The surface covered by this binder is a helix of the target with exposed leucine, isoleucine, histidine and phenylalanine side chains, flanked by polar residues and a neighbouring loop. The target is a response regulatory domain-containing protein from Sphingomonas, possibly a single domain of it, and the binder is a helical minibinder of 90 residues. All structures and shifts in binding described here are computed, not measured.

Target sequence: MDVQPPTILVVEDQPLLLIHVQFAFEDAGYRVVQASSADEALVALERHPEIRVIFTDVTMPGTLDGAALATRVSETHPHVAVLVTSGDQSYVPDNLPAGVRFVPKPYSGHMIVRMISEEVA

Starting binder sequence: SPSRLEILIISFAEFVQYEELQAFAKEKGLGDIDFEKIHKQAEDLLNKLQNGDMPIEDIEKIVLPIMMELFKKLAEADQNEFYQIMIDFH

The two are predicted to dock like this:
């Protein structure tokens, strides 16, 4: 079997949160690509066509926030599942594109891994 | 890049000294975690990174497992509370 494990792009500007989420995904057998901004995430998508899932915080510094990133990805990479989360805020508008799921905070690594397994199954 | 790894190690070294993290660990029966030792390890690796005394990839191979094992223990004790402690730390 030459199937590679699914690759997840984790987009988070806080270093400890980024590495914590990365550890949870890697422990579950996924490959992880890191990005600390939406701009970096778009570059990563171009460099890594094997990315199947993006996990992103809605609020990030830069020219695009996580909600705008989610919309862009859903339009340009419809094969990529998008999970969005919010810091202290839980206002995810009901106008999220198809295939974009909201992960409420607080969340656990187990919860995120379960949600991602549903998207790649 | 050295700047991303450097920021990570600095944040980690500060985090292991965070009183609420240490109190959480003690409350959850993880009082055997030697936070002082972990902090010294993180500072030693940061110095090596900043001085160029060790290749970046070798530093990653040492520090990431230390972080991973600590975070796994803390998360297993209470995933939601550990996550909130990380949020509050920032």
């Amino acid at each position: 079997m030459d199937v590679q494990p699914p690759t997840i792009l984790v987009v988070e500007d806080q270093p400890l949160l980024l590495i914590h989420v990365q550890f949870a995904f890697e422990d579950a057998g996924y490959r992880v690509v890191q990005a600390s901004s939406a701009d970096e995430a778009l570059v990563a998508l171009e460099r890594h066509p094997e990315i199947r899932v993006i996990f992103t915080d809605v609020t990030m510094p830069g020219t695009l926030d996580g909600a705008a990133l989610a919309t862009r990805v859903s339009e340009t990479h419809p094969h990529v599942a998008v999970l969005v989360t919010s810091g202290d805020q839980s206002y995810v508008p009901d106008n999220l594109p198809a295939g974009v799921r909201f992960v409420p905070k607080p969340y656990s690594g187990h919860m995120i891994v379960r949600m991602i397994s549903e998207e790649v199954a | 890049s050295p700047s991303r790894l450097e920021i990570l190690i600095i944040s980690f070294a500060e985090f292991v000294q965070y009183e609420e993290l240490q109190a959480f660990a003690k409350e959850k029966g993880l009082g055997d975690i030697d936070f002082e030792k972990i902090h010294k390890q993180a500072e030693d690796l940061l110095n090596k990174l900043q001085n160029g005394d060790m290749p970046i990839e070798d530093i990653e191979k040492i520090v990431l497992p230390i972080m991973m094992e600590l975070f796994k223990k803390l998360a297993e004790a209470d995933q939601n509370e550990f996550y909130q402690i990380m949020i509050d730390f920032h």

At the start, binder helices 1 and 4 lie against the target helix around Leu16, Ile19 and Phe23, while binder helix 5 reaches the target loop around Pro106. Every change is to the binder, and each variant is built on, and compared with, the best design so far.

Leu8Met with Phe15Tyr is predicted to be unfavorable for binding. In helix 1, Leu8 rests against target Pro15 and Ile19, whereas methionine keeps only Ile19. Either ring at position 15 meets target Leu16, and binder Phe71 loses target His20. Branched leucine may fill its spot better, but this pair cannot separate the changes. The starting design stays.

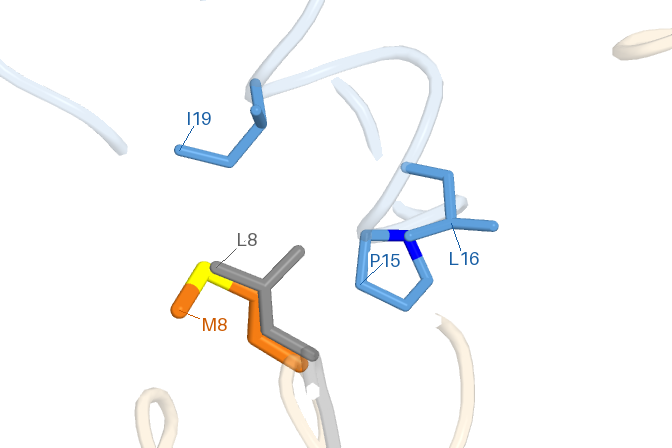
Leu8Met beside target Pro15, Leu16 and Ile19, with the old side chain gray, the new one orange and target residues blue. Each close-up shows one of several predicted models, with close polar atoms joined by dashes; the text follows the consensus of the predictions, so the two can differ.

When Phe15Ala and Phe89Ser are introduced, the modelled complex is far weaker, and both are discarded. The phenylalanines, from helices 1 and 5, cover target Leu16. The variant cannot be placed reliably on the target, so loss of that nonpolar cover is only a likely explanation.

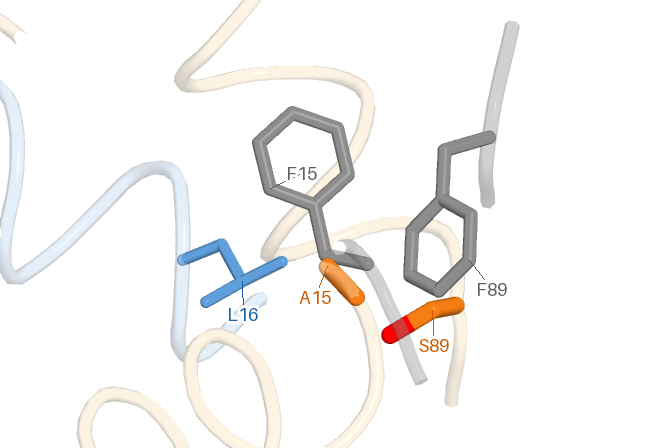
Phe15Ala and Phe89Ser near target Leu16, with the variant laid onto the earlier design's pose.

Arg4Tyr with Phe15Leu is expected to bind far more loosely than the best design so far. Arg4, in helix 1, hydrogen-bonds to target Gln34 and forms a salt bridge with target Glu40. Tyrosine lacks the charge, and leucine offers target Leu16 less surface, but no dependable pose shows which matters. Neither is kept.

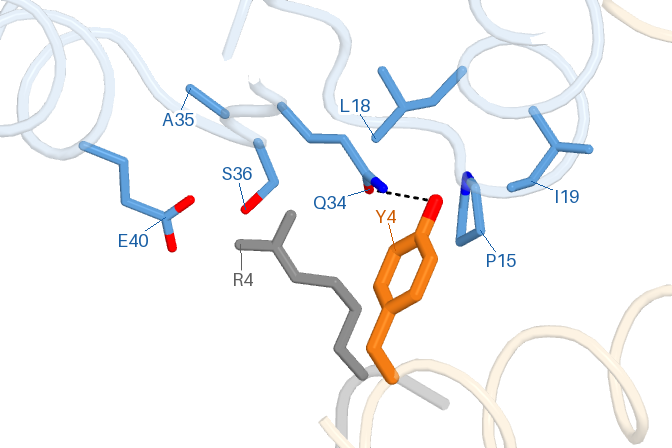
Arg4Tyr with target residues including Gln34 and Glu40.

Gln79Glu with His90Gln seems, in the prediction, to help binding. Glu79, in helix 5, keeps the contact with target Ser108 and adds a hydrogen bond to the backbone of target Gly109. Loop position 90 touches target Gln14 before and after. A carboxylate suits a backbone NH at the start of a helix, which may contribute, though neither change is tested alone. Both are carried forward.

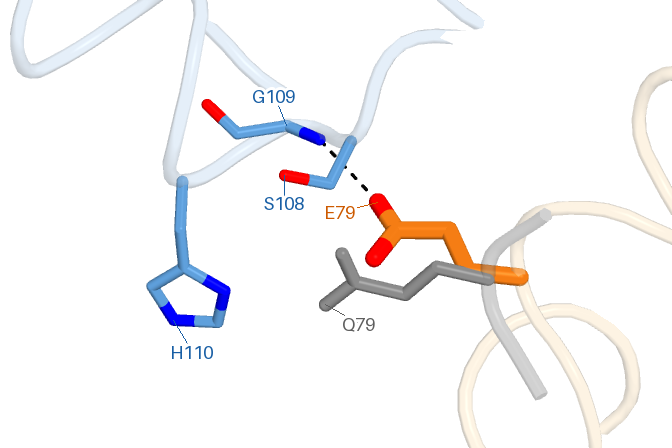
Gln79Glu beside target Ser108, Gly109 and His110.

Predicted affinity after Phe71Met is about unchanged. From helix 4, Phe71 lies against target His20 and Phe23; methionine keeps both and also reaches target Ile19. A flexible nonpolar chain can apparently stand in for the ring, but without a clear gain Phe71 stays.

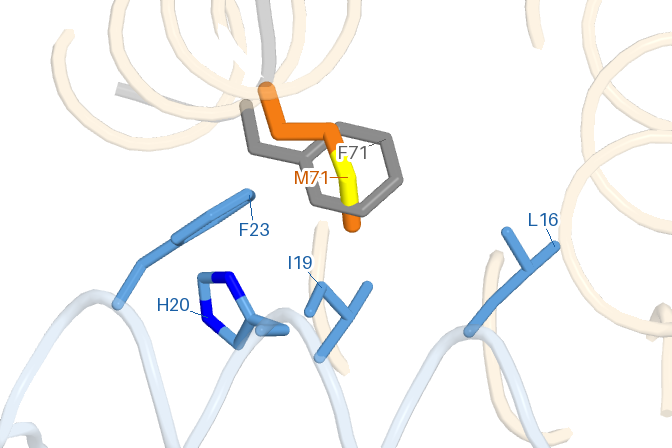
Phe71Met among target Leu16, Ile19, His20 and Phe23.

Phe15Tyr with Phe71Asn reads as a probable loss in computed affinity. Tyr15 still meets target Leu16. Asn71 remains against target Phe23 but trades packing on target His20 for a hydrogen bond, which may not repay the cost of burying a polar amide. The pair is dropped.

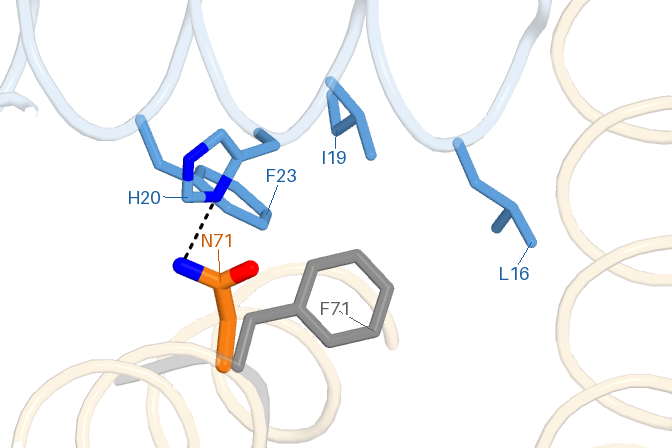
Phe71Asn among target Leu16, Ile19, His20 and Phe23.

Phe15Leu with Gln90His is unfavorable for predicted binding, and neither is retained. The positions keep their target partners, Leu16 and Gln14 respectively. Elsewhere, binder Arg4 loses its hydrogen bond to target Gln34 and binder Ile87 leaves target Leu17, so the cost may come from a shift in how the binder sits.

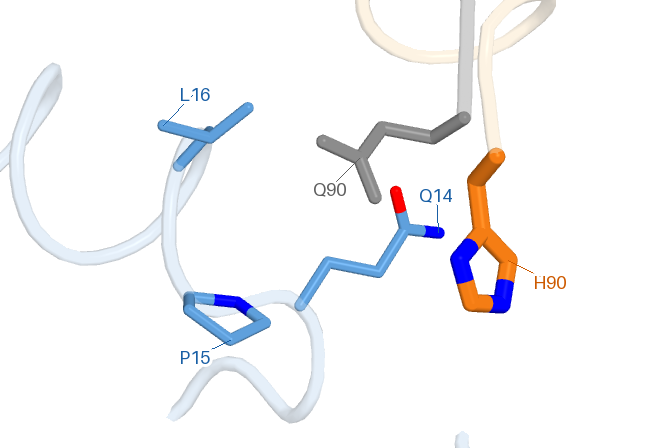
Gln90His beside target Gln14, Pro15 and Leu16.

With Leu8Trp and Phe82Leu in place, the computed complex is much weaker. Tryptophan keeps target Ile19 but exchanges Pro15 for Leu18 and Gln22. In helix 5, Phe82 touches target His20, while leucine finds no stable partner. Other contacts rearrange too, suggesting that the bulky indole, the missing phenyl ring or both disturb the fit. Both are set aside.

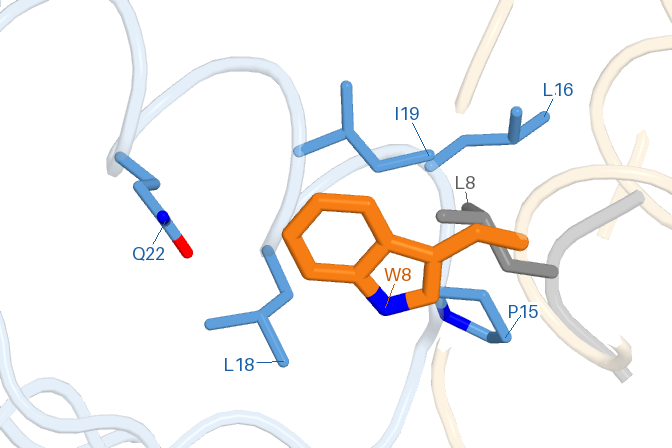
Leu8Trp with target Pro15, Leu18, Ile19 and Gln22.

Met68Arg with Tyr83Val is predicted to bind more tightly than the best design so far. Arg68, in helix 4, lies along target Phe23 as methionine does, and adds salt bridges to target Glu26 and Asp27. In helix 5, Val83 keeps only target Pro106, giving up tyrosine's contact with target Leu17 and its hydrogen bonds to target Lys105 and Tyr107. Binder Glu79 also gains a hydrogen bond to target His20. Charge pairing and a resettled helix 5 could each contribute, and both changes are carried forward.

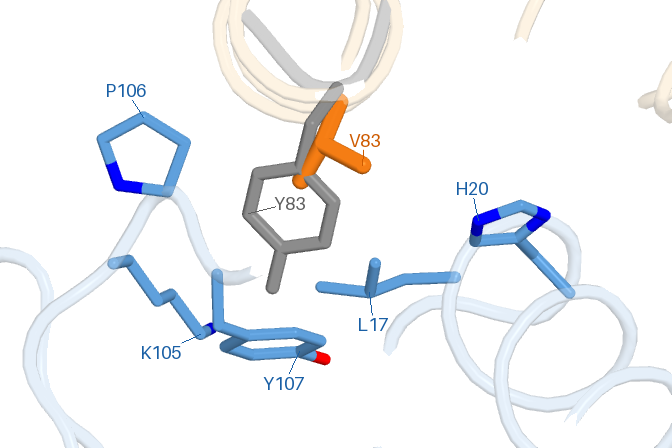
Tyr83Val among target Leu17, His20, Lys105, Pro106 and Tyr107.

Asn80Leu appears to help modelled binding. In helix 5, asparagine only grazes target Pro106, Tyr107 and Ser108, whereas leucine settles against them. This change comes alone, so it earns the credit, probably by fitting nonpolar surface to the loop. It is kept.

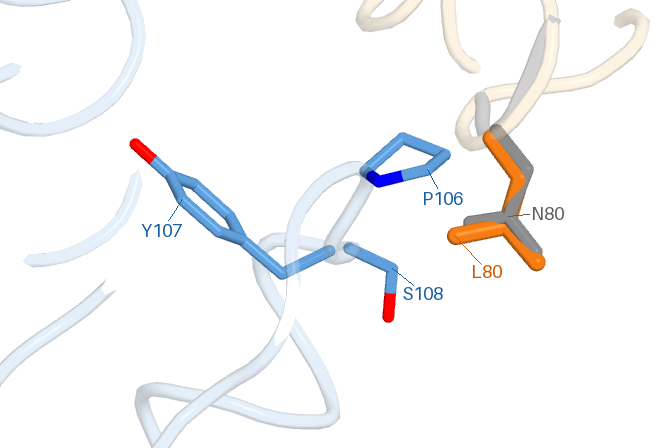
Asn80Leu beside target Pro106, Tyr107 and Ser108.

After Phe15Tyr, expected affinity is essentially the same, and Phe15 stays. Either ring rests on target Leu16, so the hydroxyl seems tolerated. This points to Leu8Met and Phe71Asn as the likelier causes of loss in the earlier pairs with Phe15Tyr, although the surrounding design now differs.

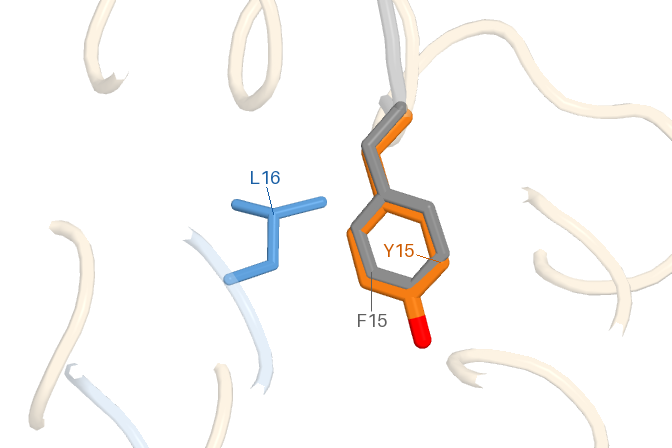
Phe15Tyr next to target Leu16.

For Arg4Ile with Gln90Met, the prediction is a probable loss in affinity. Isoleucine merely brushes target Gln34, losing arginine's hydrogen bond there and its salt bridge to target Glu40. Met90 extends from target Gln14 onto Leu16 and Leu17, but that packing may not make up for the lost polar contacts. The pair is rejected.

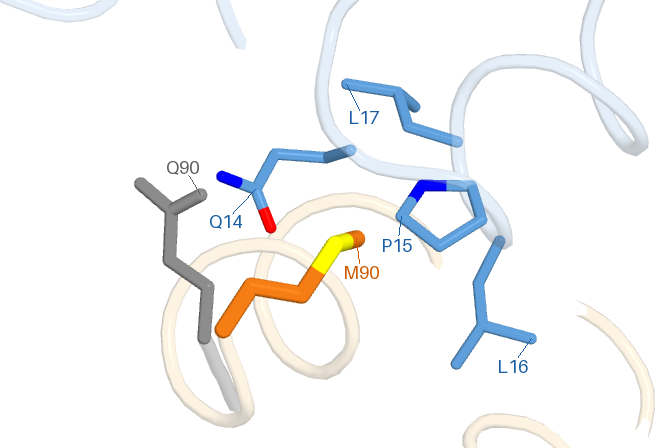
Gln90Met with target Gln14, Pro15, Leu16 and Leu17.

Gln50Arg with Met86Leu is computed to be neutral for binding. Position 50, in helix 3, has no lasting contact with the target in either form. In helix 5, Met86 touches target Leu16, Leu17 and His20, and leucine loses Leu17 at no evident cost. Neither change is adopted.

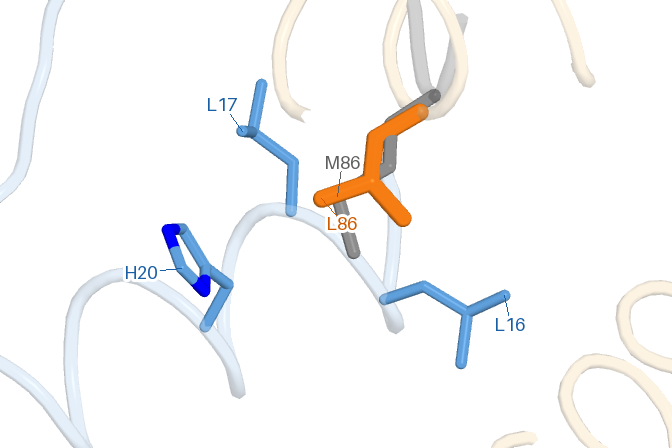
Met86Leu beside target Leu16, Leu17 and His20.

When Phe71Leu and Glu79Leu are introduced, the predicted complex is far weaker. Leu71 keeps target Phe23 but loses Ile19 and His20. Leu79 stays against target Ser108, but its side chain cannot hydrogen-bond to target His20 or Gly109. Both changes withdraw from that histidine, a plausible shared cause, and both are discarded.

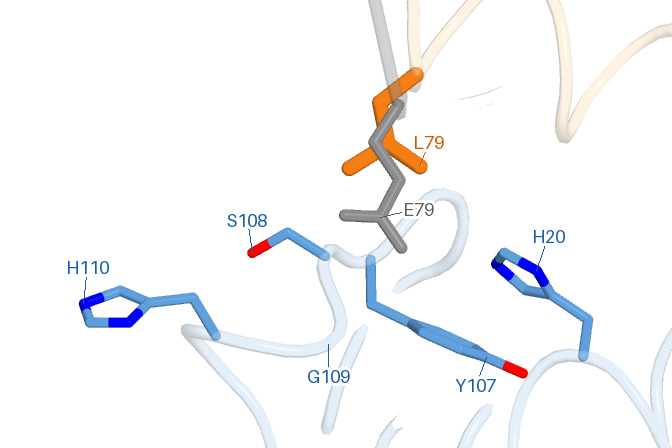
Glu79Leu with target His20, Ser108 and Gly109.

Met86Leu alone is probably indistinguishable in modelled binding from the best design so far. Here leucine touches target Leu16, Leu17 and His20 just as methionine does, suggesting that either medium-sized nonpolar side chain serves. Met86 remains.

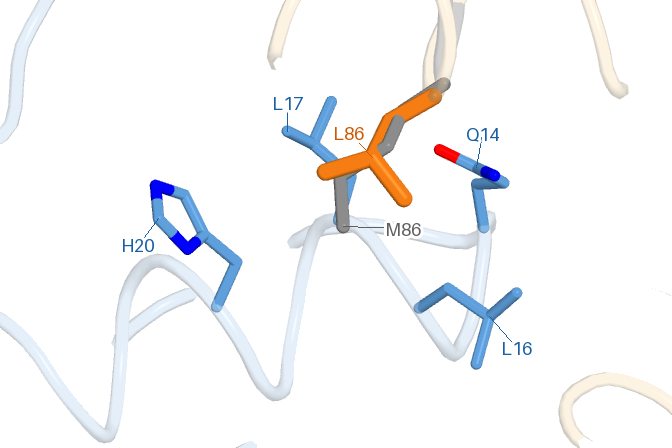
Met86Leu among target Gln14, Leu16, Leu17 and His20.

Glu36Asp with Met86Leu seems neutral for predicted binding. Neither acid at position 36, in helix 3, engages the target steadily. Leu86 gains a backbone hydrogen bond to target Gln14 but loses target Leu17, and binder Leu80 loses target Pro106. These shifts may cancel, and the pair is not kept.

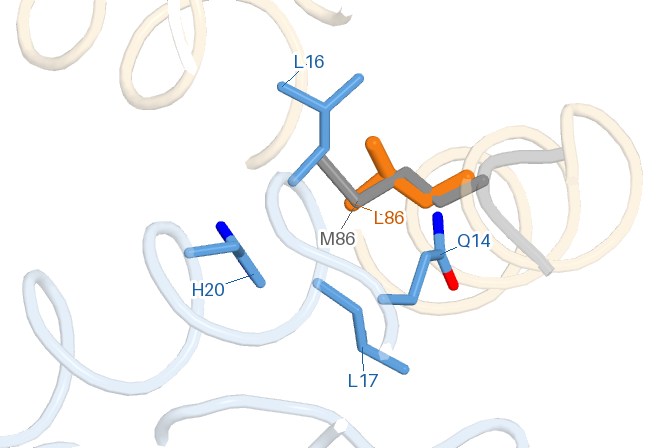
Met86Leu shown with target Gln14, Leu16, Leu17 and His20.

The best design overall carries Met68Arg, Gln79Glu, Asn80Leu, Tyr83Val and His90Gln. It is predicted to bind far better than the start, and its interface is modelled with confidence.

Final binder sequence: SPSRLEILIISFAEFVQYEELQAFAKEKGLGDIDFEKIHKQAEDLLNKLQNGDMPIEDIEKIVLPIMRELFKKLAEADELEFVQIMIDFQ

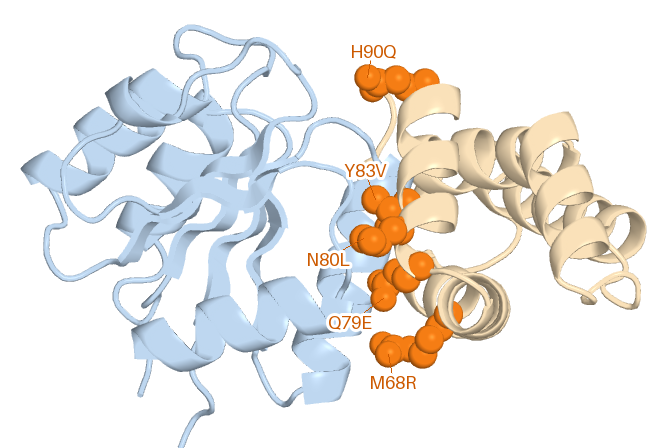
The whole final complex, with the target pale blue, the binder pale orange and side chains that differ from the start as orange spheres.

Against this target, the predictions favor a nonpolar centre with matched polar groups at its edges. In the centre, they favor binder Leu8 against target Pro15 and Ile19, and aromatic rings at binder positions 15 and 89 around target Leu16. Binder position 71 accepts phenylalanine or methionine over target His20 and Phe23, and position 86 accepts methionine or leucine. Along the target loop at Pro106, they favor leucine at binder position 80, with valine beside it at 83.

At the edges, they favor binder Arg4 facing target Gln34 and Glu40, binder Arg68 facing target Glu26 and Asp27, binder Glu79 between target His20 and Gly109, and binder Gln90 by target Gln14. They disfavor variants that strip the rings from target Leu16, remove the charge at binder position 4 or 79, put methionine or tryptophan at 8, or put asparagine or leucine at 71. These edge preferences and cautions, like the choice of Val83, rest on paired changes, so each position's own share remains an inference.